Client: How does a binder grip a patch crowded with lysines and glutamates, with only a few nonpolar side chains among them? The target is an ArnR1-like winged helix-turn-helix domain-containing protein from the TACK group, and the binder is a nanobody.

Target: MTLLKSHIRILKELVNKGEKGVTASKLVSKREYRVKVIKFLESEGLVKVSYSGGGMRVYATERAKKLLERIEKERPELLVNS

Starting nanobody: QVQLQESGGGLVQPGGSLRLSCIASGRTFSISFYGWFRQVPGKERTFVSGIQVSDGNTYYVNSVKGRFTISRDRAKNTVYLQMNSLKPEDTAVYYCAARLGSNLATYWGQGTQVTVSS

Predicted complex (target, then binder):
């Protein structure tokens, strides 16, 4: 599995928001990319999606939390964004 | 919240040495990781070296291992990059970066030019 910078950014925000989650439109503003990115992360077990209250809401899984912890220890430079 | 100022760049011959400095000010107690990145025109910034605040662990891209050393002076809120055995391919603008632990926000300095040429 290869993660892009945009994937890491999305996972960081989701872990920071915790159980509140984030609406999919806030995570990826361009509609045509939104579905593809969220489906990829879901297929990798990194996010879960729920539908309520007028939209798709996205949450980090425990697998995503563990992945970010591993990145922080082994490749912390990947958590540095411009 | 955090300001970074690099210094120490310049023109050196191949095989020469330079020491870059990065002075951090503002809410520096929140910083968890300092990094040096470099950028040549037309390309993205790439990682050079970093230091984790919590345990002092250092990180290097393979091309600089054994030649570059990152270090930190906690009292001065300053991070250094000692660059030895410089090569023409090390020519770039070098940027200091600081990442906060709490919200993972990243702050960048303005950059300092390093030119390695005969």

Consultant: It has to cover the nonpolar groups while leaving the charges paired or in water. At the start, binder F33, F37, R99 and W108 surround target V80, and R99 forms a salt bridge with target E72. All structures and binding effects here are inferred by computation, not observed. Numbering runs sequentially along each chain, not by an antibody scheme, and the template is the best design so far.

Client: What does T to S at position 106, in CDR3, do?

Consultant: It is expected to enhance affinity and becomes the template. Serine keeps threonine's contact with target N81, including the hydrogen bond to its backbone, and adds contact with target V80. Losing the methyl group may allow a closer fit.

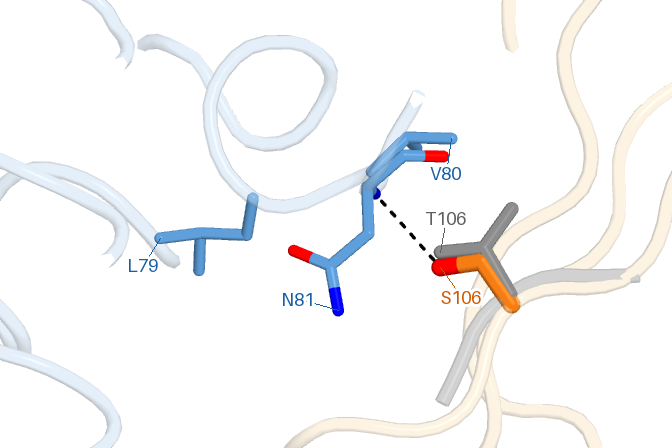
T to S at position 106, with the old side chain gray, the new one orange, and target L79, V80 and N81 blue. Dashes in these pictures mark polar contacts in a single prediction; the description keeps to bonds found in a majority of the models.

Client: And N to A at position 103, in the same loop?

Consultant: Predicted binding is about the same, so the template stays. Asparagine only grazes target K12 and alanine has no stable partner, so there seems little to lose.

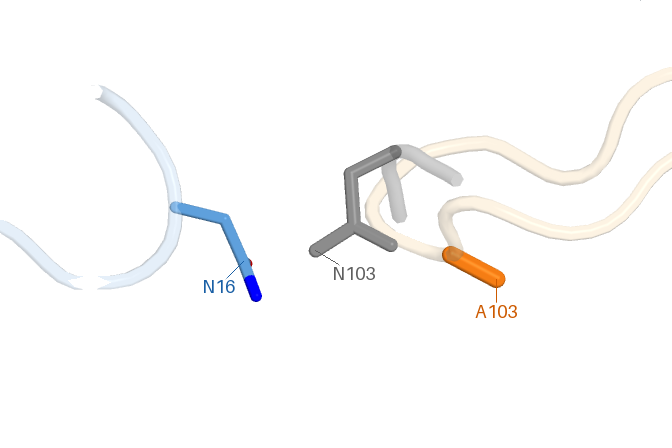
N to A at position 103, with target N16.

Client: What about Y to V at position 59, in CDR2?

Consultant: The calculation disfavors it. Valine still touches target P76 but cannot make tyrosine's hydrogen bond to the target K73 backbone. Binder Q52 gains contact with P76, while the backbone of binder L104 loses its bond to target N81. Tyrosine stays.

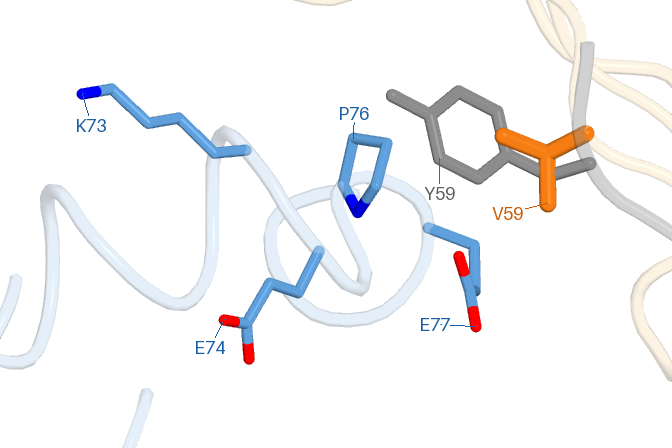
Y to V at position 59, with target K73, E74, P76 and E77.

Client: Q to K at position 52, also in CDR2?

Consultant: Expected affinity is essentially unchanged, and the template keeps glutamine. Both side chains donate a hydrogen bond to the target E72 backbone. Lysine also leans against target P76, without evident benefit.

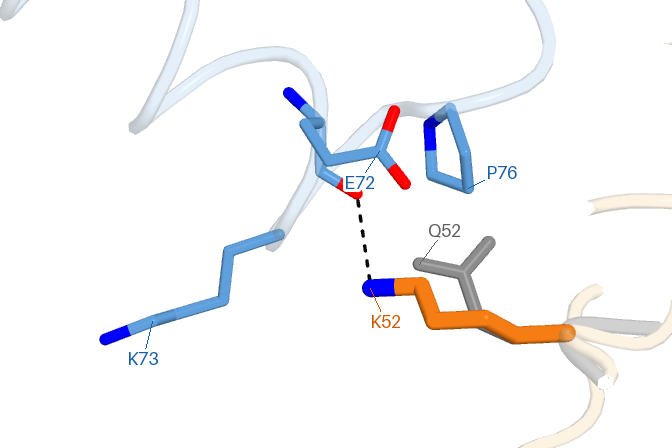
Q to K at position 52, with target E72, K73 and P76.

Client: How does L to Y at position 104, in CDR3, fare?

Consultant: The modelled interface improves, and this variant becomes the template. Leucine lies against target K12, E13 and N16, whereas tyrosine spans target K12 and L79, keeping the backbone bond to target N81. The broad ring plausibly suits lysine's hydrocarbon stem and the nearby leucine. Binder framework residue E44 also gains a salt bridge with target K5.

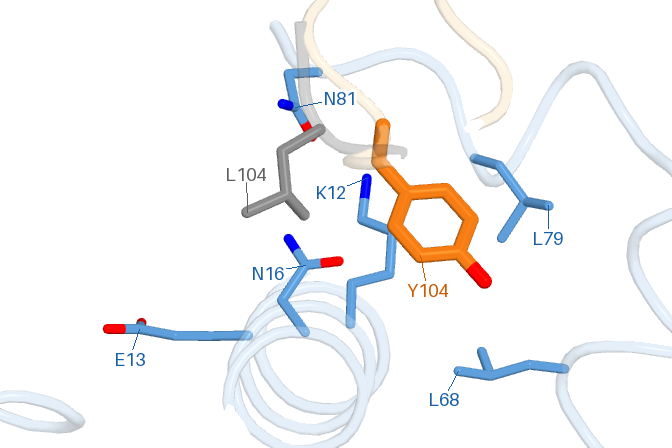
L to Y at position 104, with target K12, E13, N16, L68, L79 and N81.

Client: And Y to S at position 59?

Consultant: Predicted binding is weaker, so tyrosine stays. Serine loses both the bond to the target K73 backbone and the contact with target P76, merely brushing target E77. Like valine, it is probably too short to replace the ring.

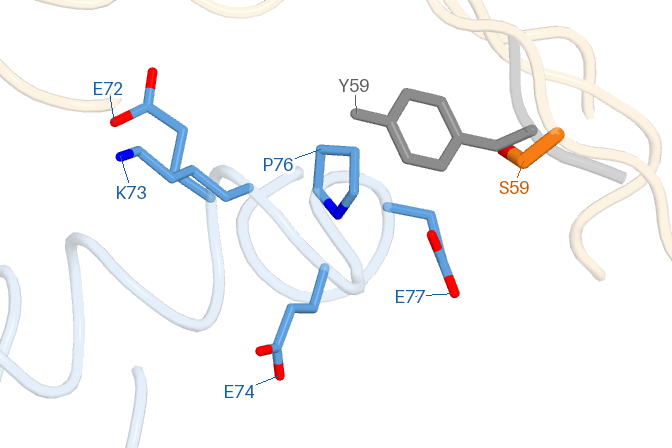
Y to S at position 59, with target E72, K73, E74, P76 and E77.

Client: Suppose we combine I to T at position 31, Q to K at position 52, S to Q at position 102 and S to E at position 106.

Consultant: That variant is predicted to bind better, and all four mutations enter the template. E106 adds a salt bridge with target K12 while still touching target V80 and bonding to the N81 backbone. K52 bonds to the backbones of target E72 and K73 and touches P76. T31, in CDR1, remains without a stable contact, and position 102 still only skims target N16.

In the framework, binder F37 and R45 gain contacts with target N81. Meanwhile, binder Y104 and W108 lose their hydrogen bonds to N81, and Y59 loses its bond to target K73. The new charge pair is an attractive explanation, but this variant isolates no single mutation.

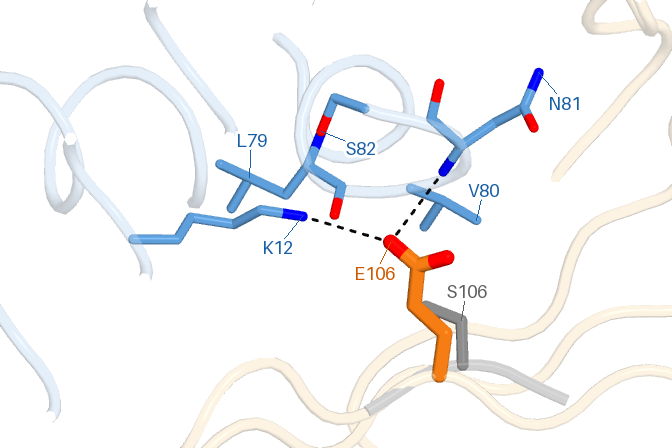
S to E at position 106, with target K12, L79, V80, N81 and S82.

Client: What of Y to F at position 59?

Consultant: The calculation has no clear preference, so tyrosine remains. Either ring rests on target P76, although binder K52 loses its bond to the target K73 backbone. The hydroxyl appears dispensable in this template.

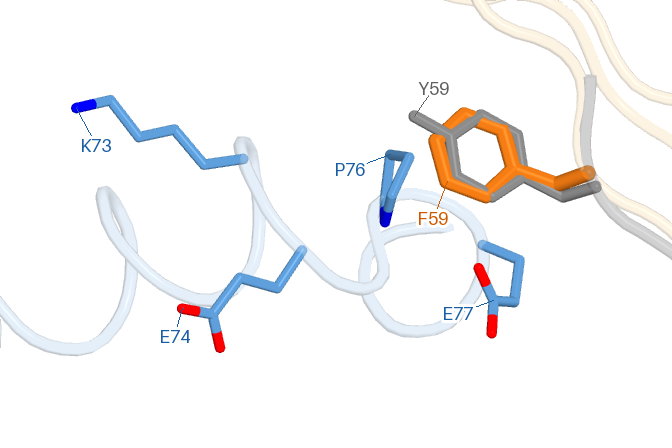
Y to F at position 59, with target K73, E74, P76 and E77.

Client: Consider Y to R at position 59, N to K at position 103, Y to T at position 104 and E to Q at position 106.

Consultant: Predicted binding is far weaker, and the template stands. T104 gives up tyrosine's contacts with target K12, L68 and L79, and K103 loses a backbone bond to target N16. Q106 keeps the bond to target N81 but loses the salt bridge with target K12, which now lies near the like charge of binder R99, though R99 gains a bond to the target L79 backbone. R59 pairs with target E77 but approaches positive target R75, and binder F37 and R45 let go of N81. Any of the losses or repulsions could contribute.

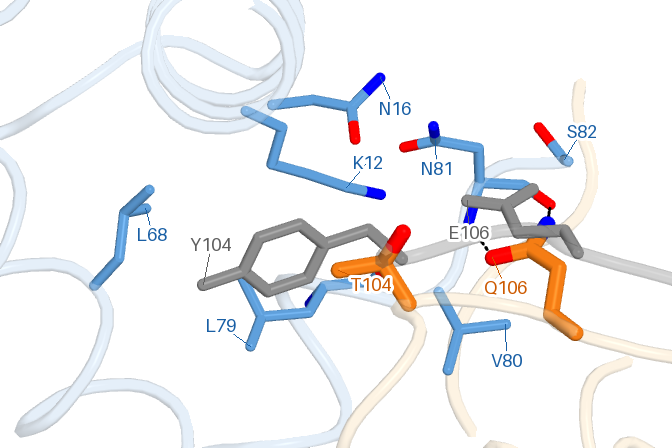
E to Q at position 106 and Y to T at position 104, with target K12, N16, L68 and L79 through S82.

Client: How about Y to K at position 59, R to Q at position 99, N to I at position 103 and E to L at position 106?

Consultant: This set is expected to reduce affinity sharply and is not kept. The binder cannot be placed reliably, so its new contacts are unknown. Removing the CDR3 charges that pair with target E72 and K12 is a plausible cause, though inseparable from the other mutations.

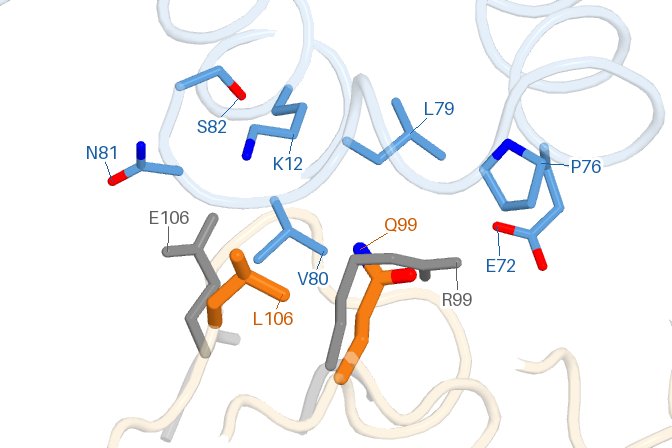
E to L at position 106 and R to Q at position 99, laid onto the template's pose, with target K12, E72, L79, V80 and N81.

Client: And F to H at position 33, K to V at position 52, A to L at position 97 and E to N at position 106?

Consultant: The calculation strongly disfavors them, and the template stays. No dependable arrangement emerges, so I can only reason from the old contacts. Histidine puts a more polar ring where F33, in CDR1, covers target P76, E77 and V80. Valine cannot make lysine's hydrogen bonds, asparagine lacks the charge for target K12, and leucine may crowd the spot where A97, in CDR3, just reaches target V80.

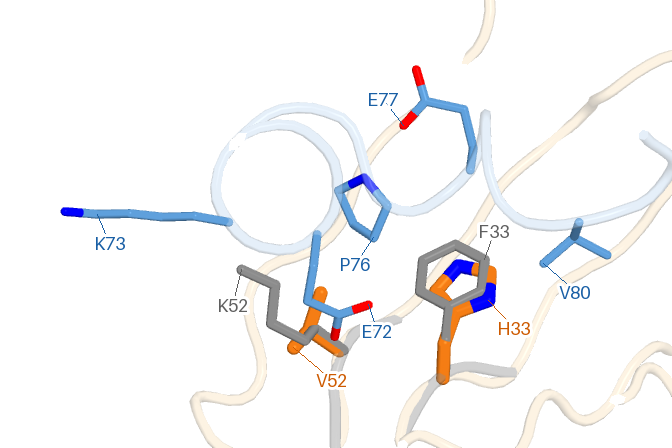
F to H at position 33 and K to V at position 52, laid onto the template's pose, with target E72, K73, P76, E77 and V80.

Client: Take F to W at position 33, Y to W at position 59, R to L at position 99 and Y to D at position 104.

Consultant: This variant is predicted to bind much worse and is set aside. Its placement is too uncertain to read contacts from. Leucine cannot replace the salt bridge to target E72, aspartate seems ill suited to target L68 and L79, and W33 may be too bulky, but their separate effects are unresolved.

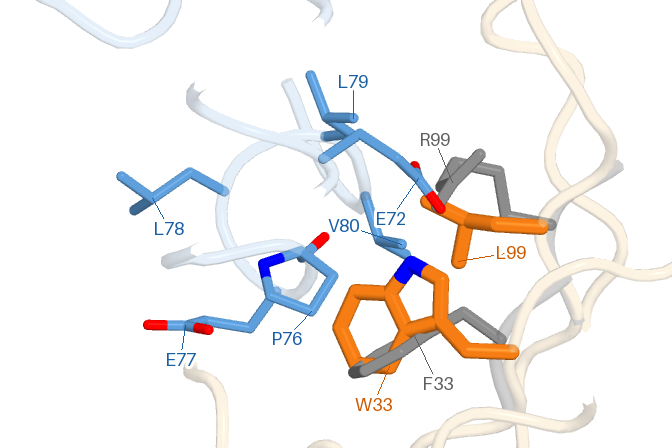
F to W at position 33 and R to L at position 99, laid onto the template's pose, with target E72 and P76 through V80.

Client: What does N to Y at position 103 do?

Consultant: The modelled interface deteriorates, so asparagine stays. Tyrosine keeps the backbone bond to target N16 and even adds contact with that residue, so the contacts do not explain the result.

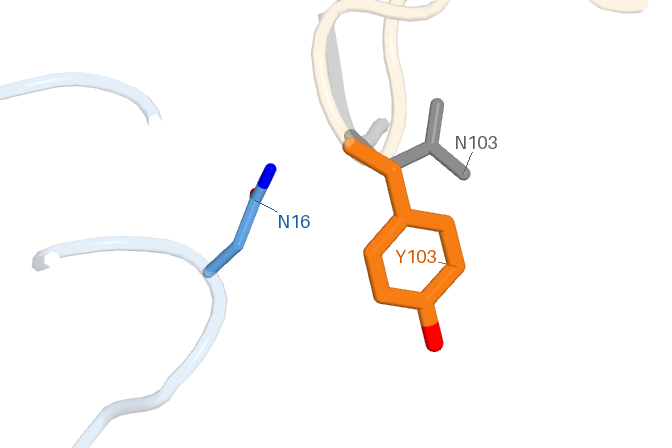
N to Y at position 103, with target N16.

Client: What about Y to W at position 59, N to H at position 103, Y to T at position 104 and E to L at position 106?

Consultant: Predicted binding is much weaker, and none is carried forward. The binder docks differently: W59 meets target E77 and V80, H103 meets target L4, T104 meets target L3, L4 and L78, and L106 meets target R75. These contacts apparently cannot make up for the hold that Y104 and E106 have around target K12.

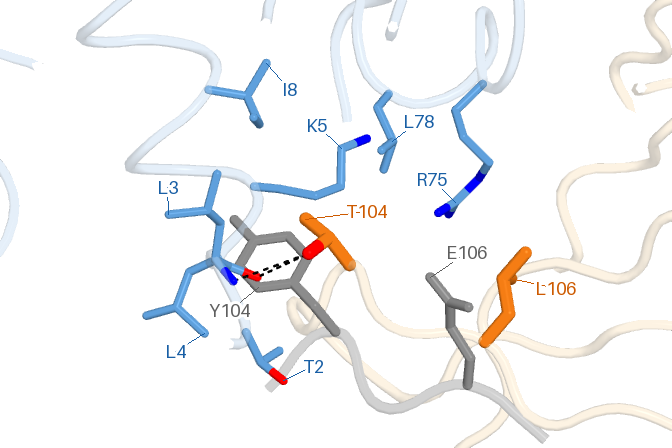
Y to T at position 104 and E to L at position 106, with the template laid onto the new pose beside target L3, L4, R75 and L78.

Client: And Y to W at position 59 alone?

Consultant: Expected affinity hardly moves, and the template keeps tyrosine. Tryptophan still covers target P76 and adds a bond to the target E74 backbone, while binder K52 loses its contacts with target K73 and P76. These changes may cancel, which suggests that W59 alone does not account for the combined variants containing it.

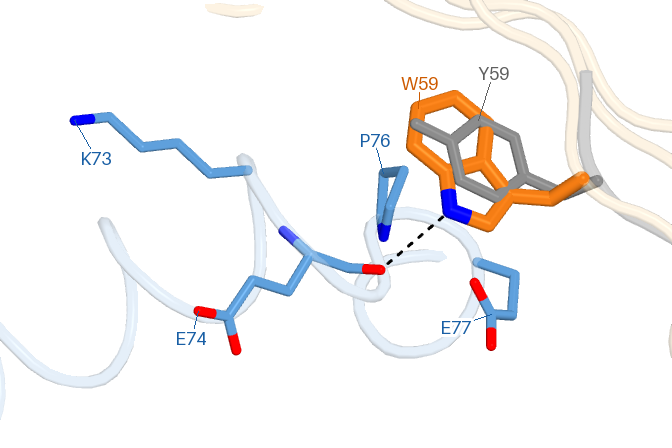
Y to W at position 59, with target K73, E74, P76 and E77.

Client: How does E to M at position 106 fare?

Consultant: It is expected to reduce affinity greatly, so glutamate stays. No trustworthy binding geometry remains. Methionine cannot form the salt bridge with target K12, but neither do serine and threonine in earlier templates. The likelier problem is losing that charge while also putting a long nonpolar chain at a polar spot beside target N81.

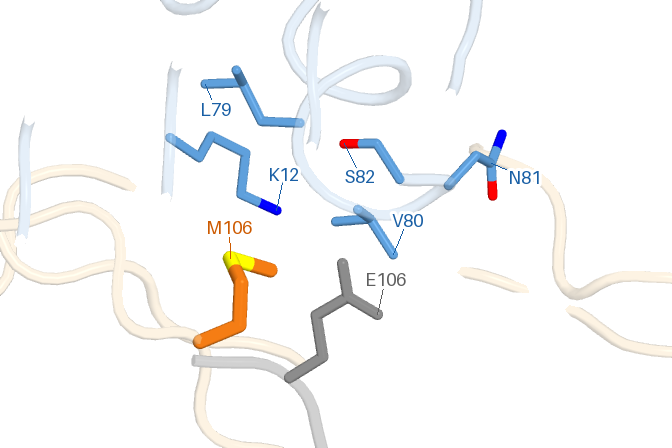
E to M at position 106, with target K12, L79, V80, N81 and S82.

Client: Which design comes out best overall?

Consultant: The template carrying T31, K52, Q102, Y104 and E106. It is predicted to bind far better than the starting nanobody, and its interface is modelled with confidence.

Final nanobody: QVQLQESGGGLVQPGGSLRLSCIASGRTFSTSFYGWFRQVPGKERTFVSGIKVSDGNTYYVNSVKGRFTISRDRAKNTVYLQMNSLKPEDTAVYYCAARLGQNYAEYWGQGTQVTVSS

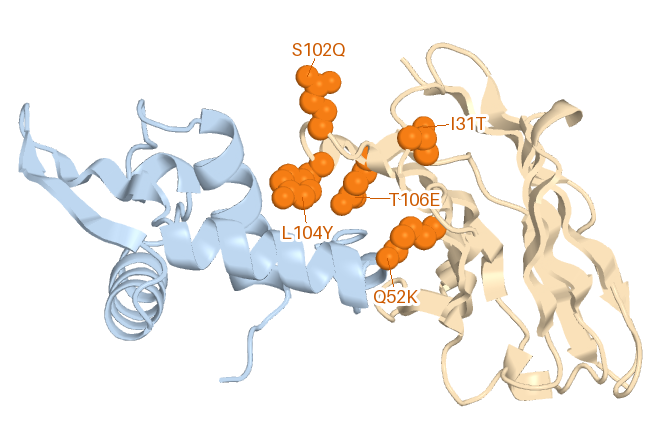
The final complex, with the target pale blue, the binder pale orange and side chains that differ from the start as orange spheres.

Client: So what does this target want from a binder?

Consultant: The predictions favor aromatic cover for the target's stretch from P76 to N81, supplied by binder F33 and framework F37, F47 and W108. Around it, binder R99 pairs with target E72, E44 pairs with target K5, and lysine or glutamine at 52 bonds to the target backbone. Apart from position 52, those roles rest on modelled contacts rather than single mutations.

The clearest computed preferences are tyrosine over leucine at 104, an aromatic ring at 59 against target P76, and a polar residue at 106, where glutamate can pair with target K12. The calculation disfavors small side chains at 59, tyrosine at 103, methionine at 106, and combinations that strip away the ring at 104 or the CDR3 salt bridges.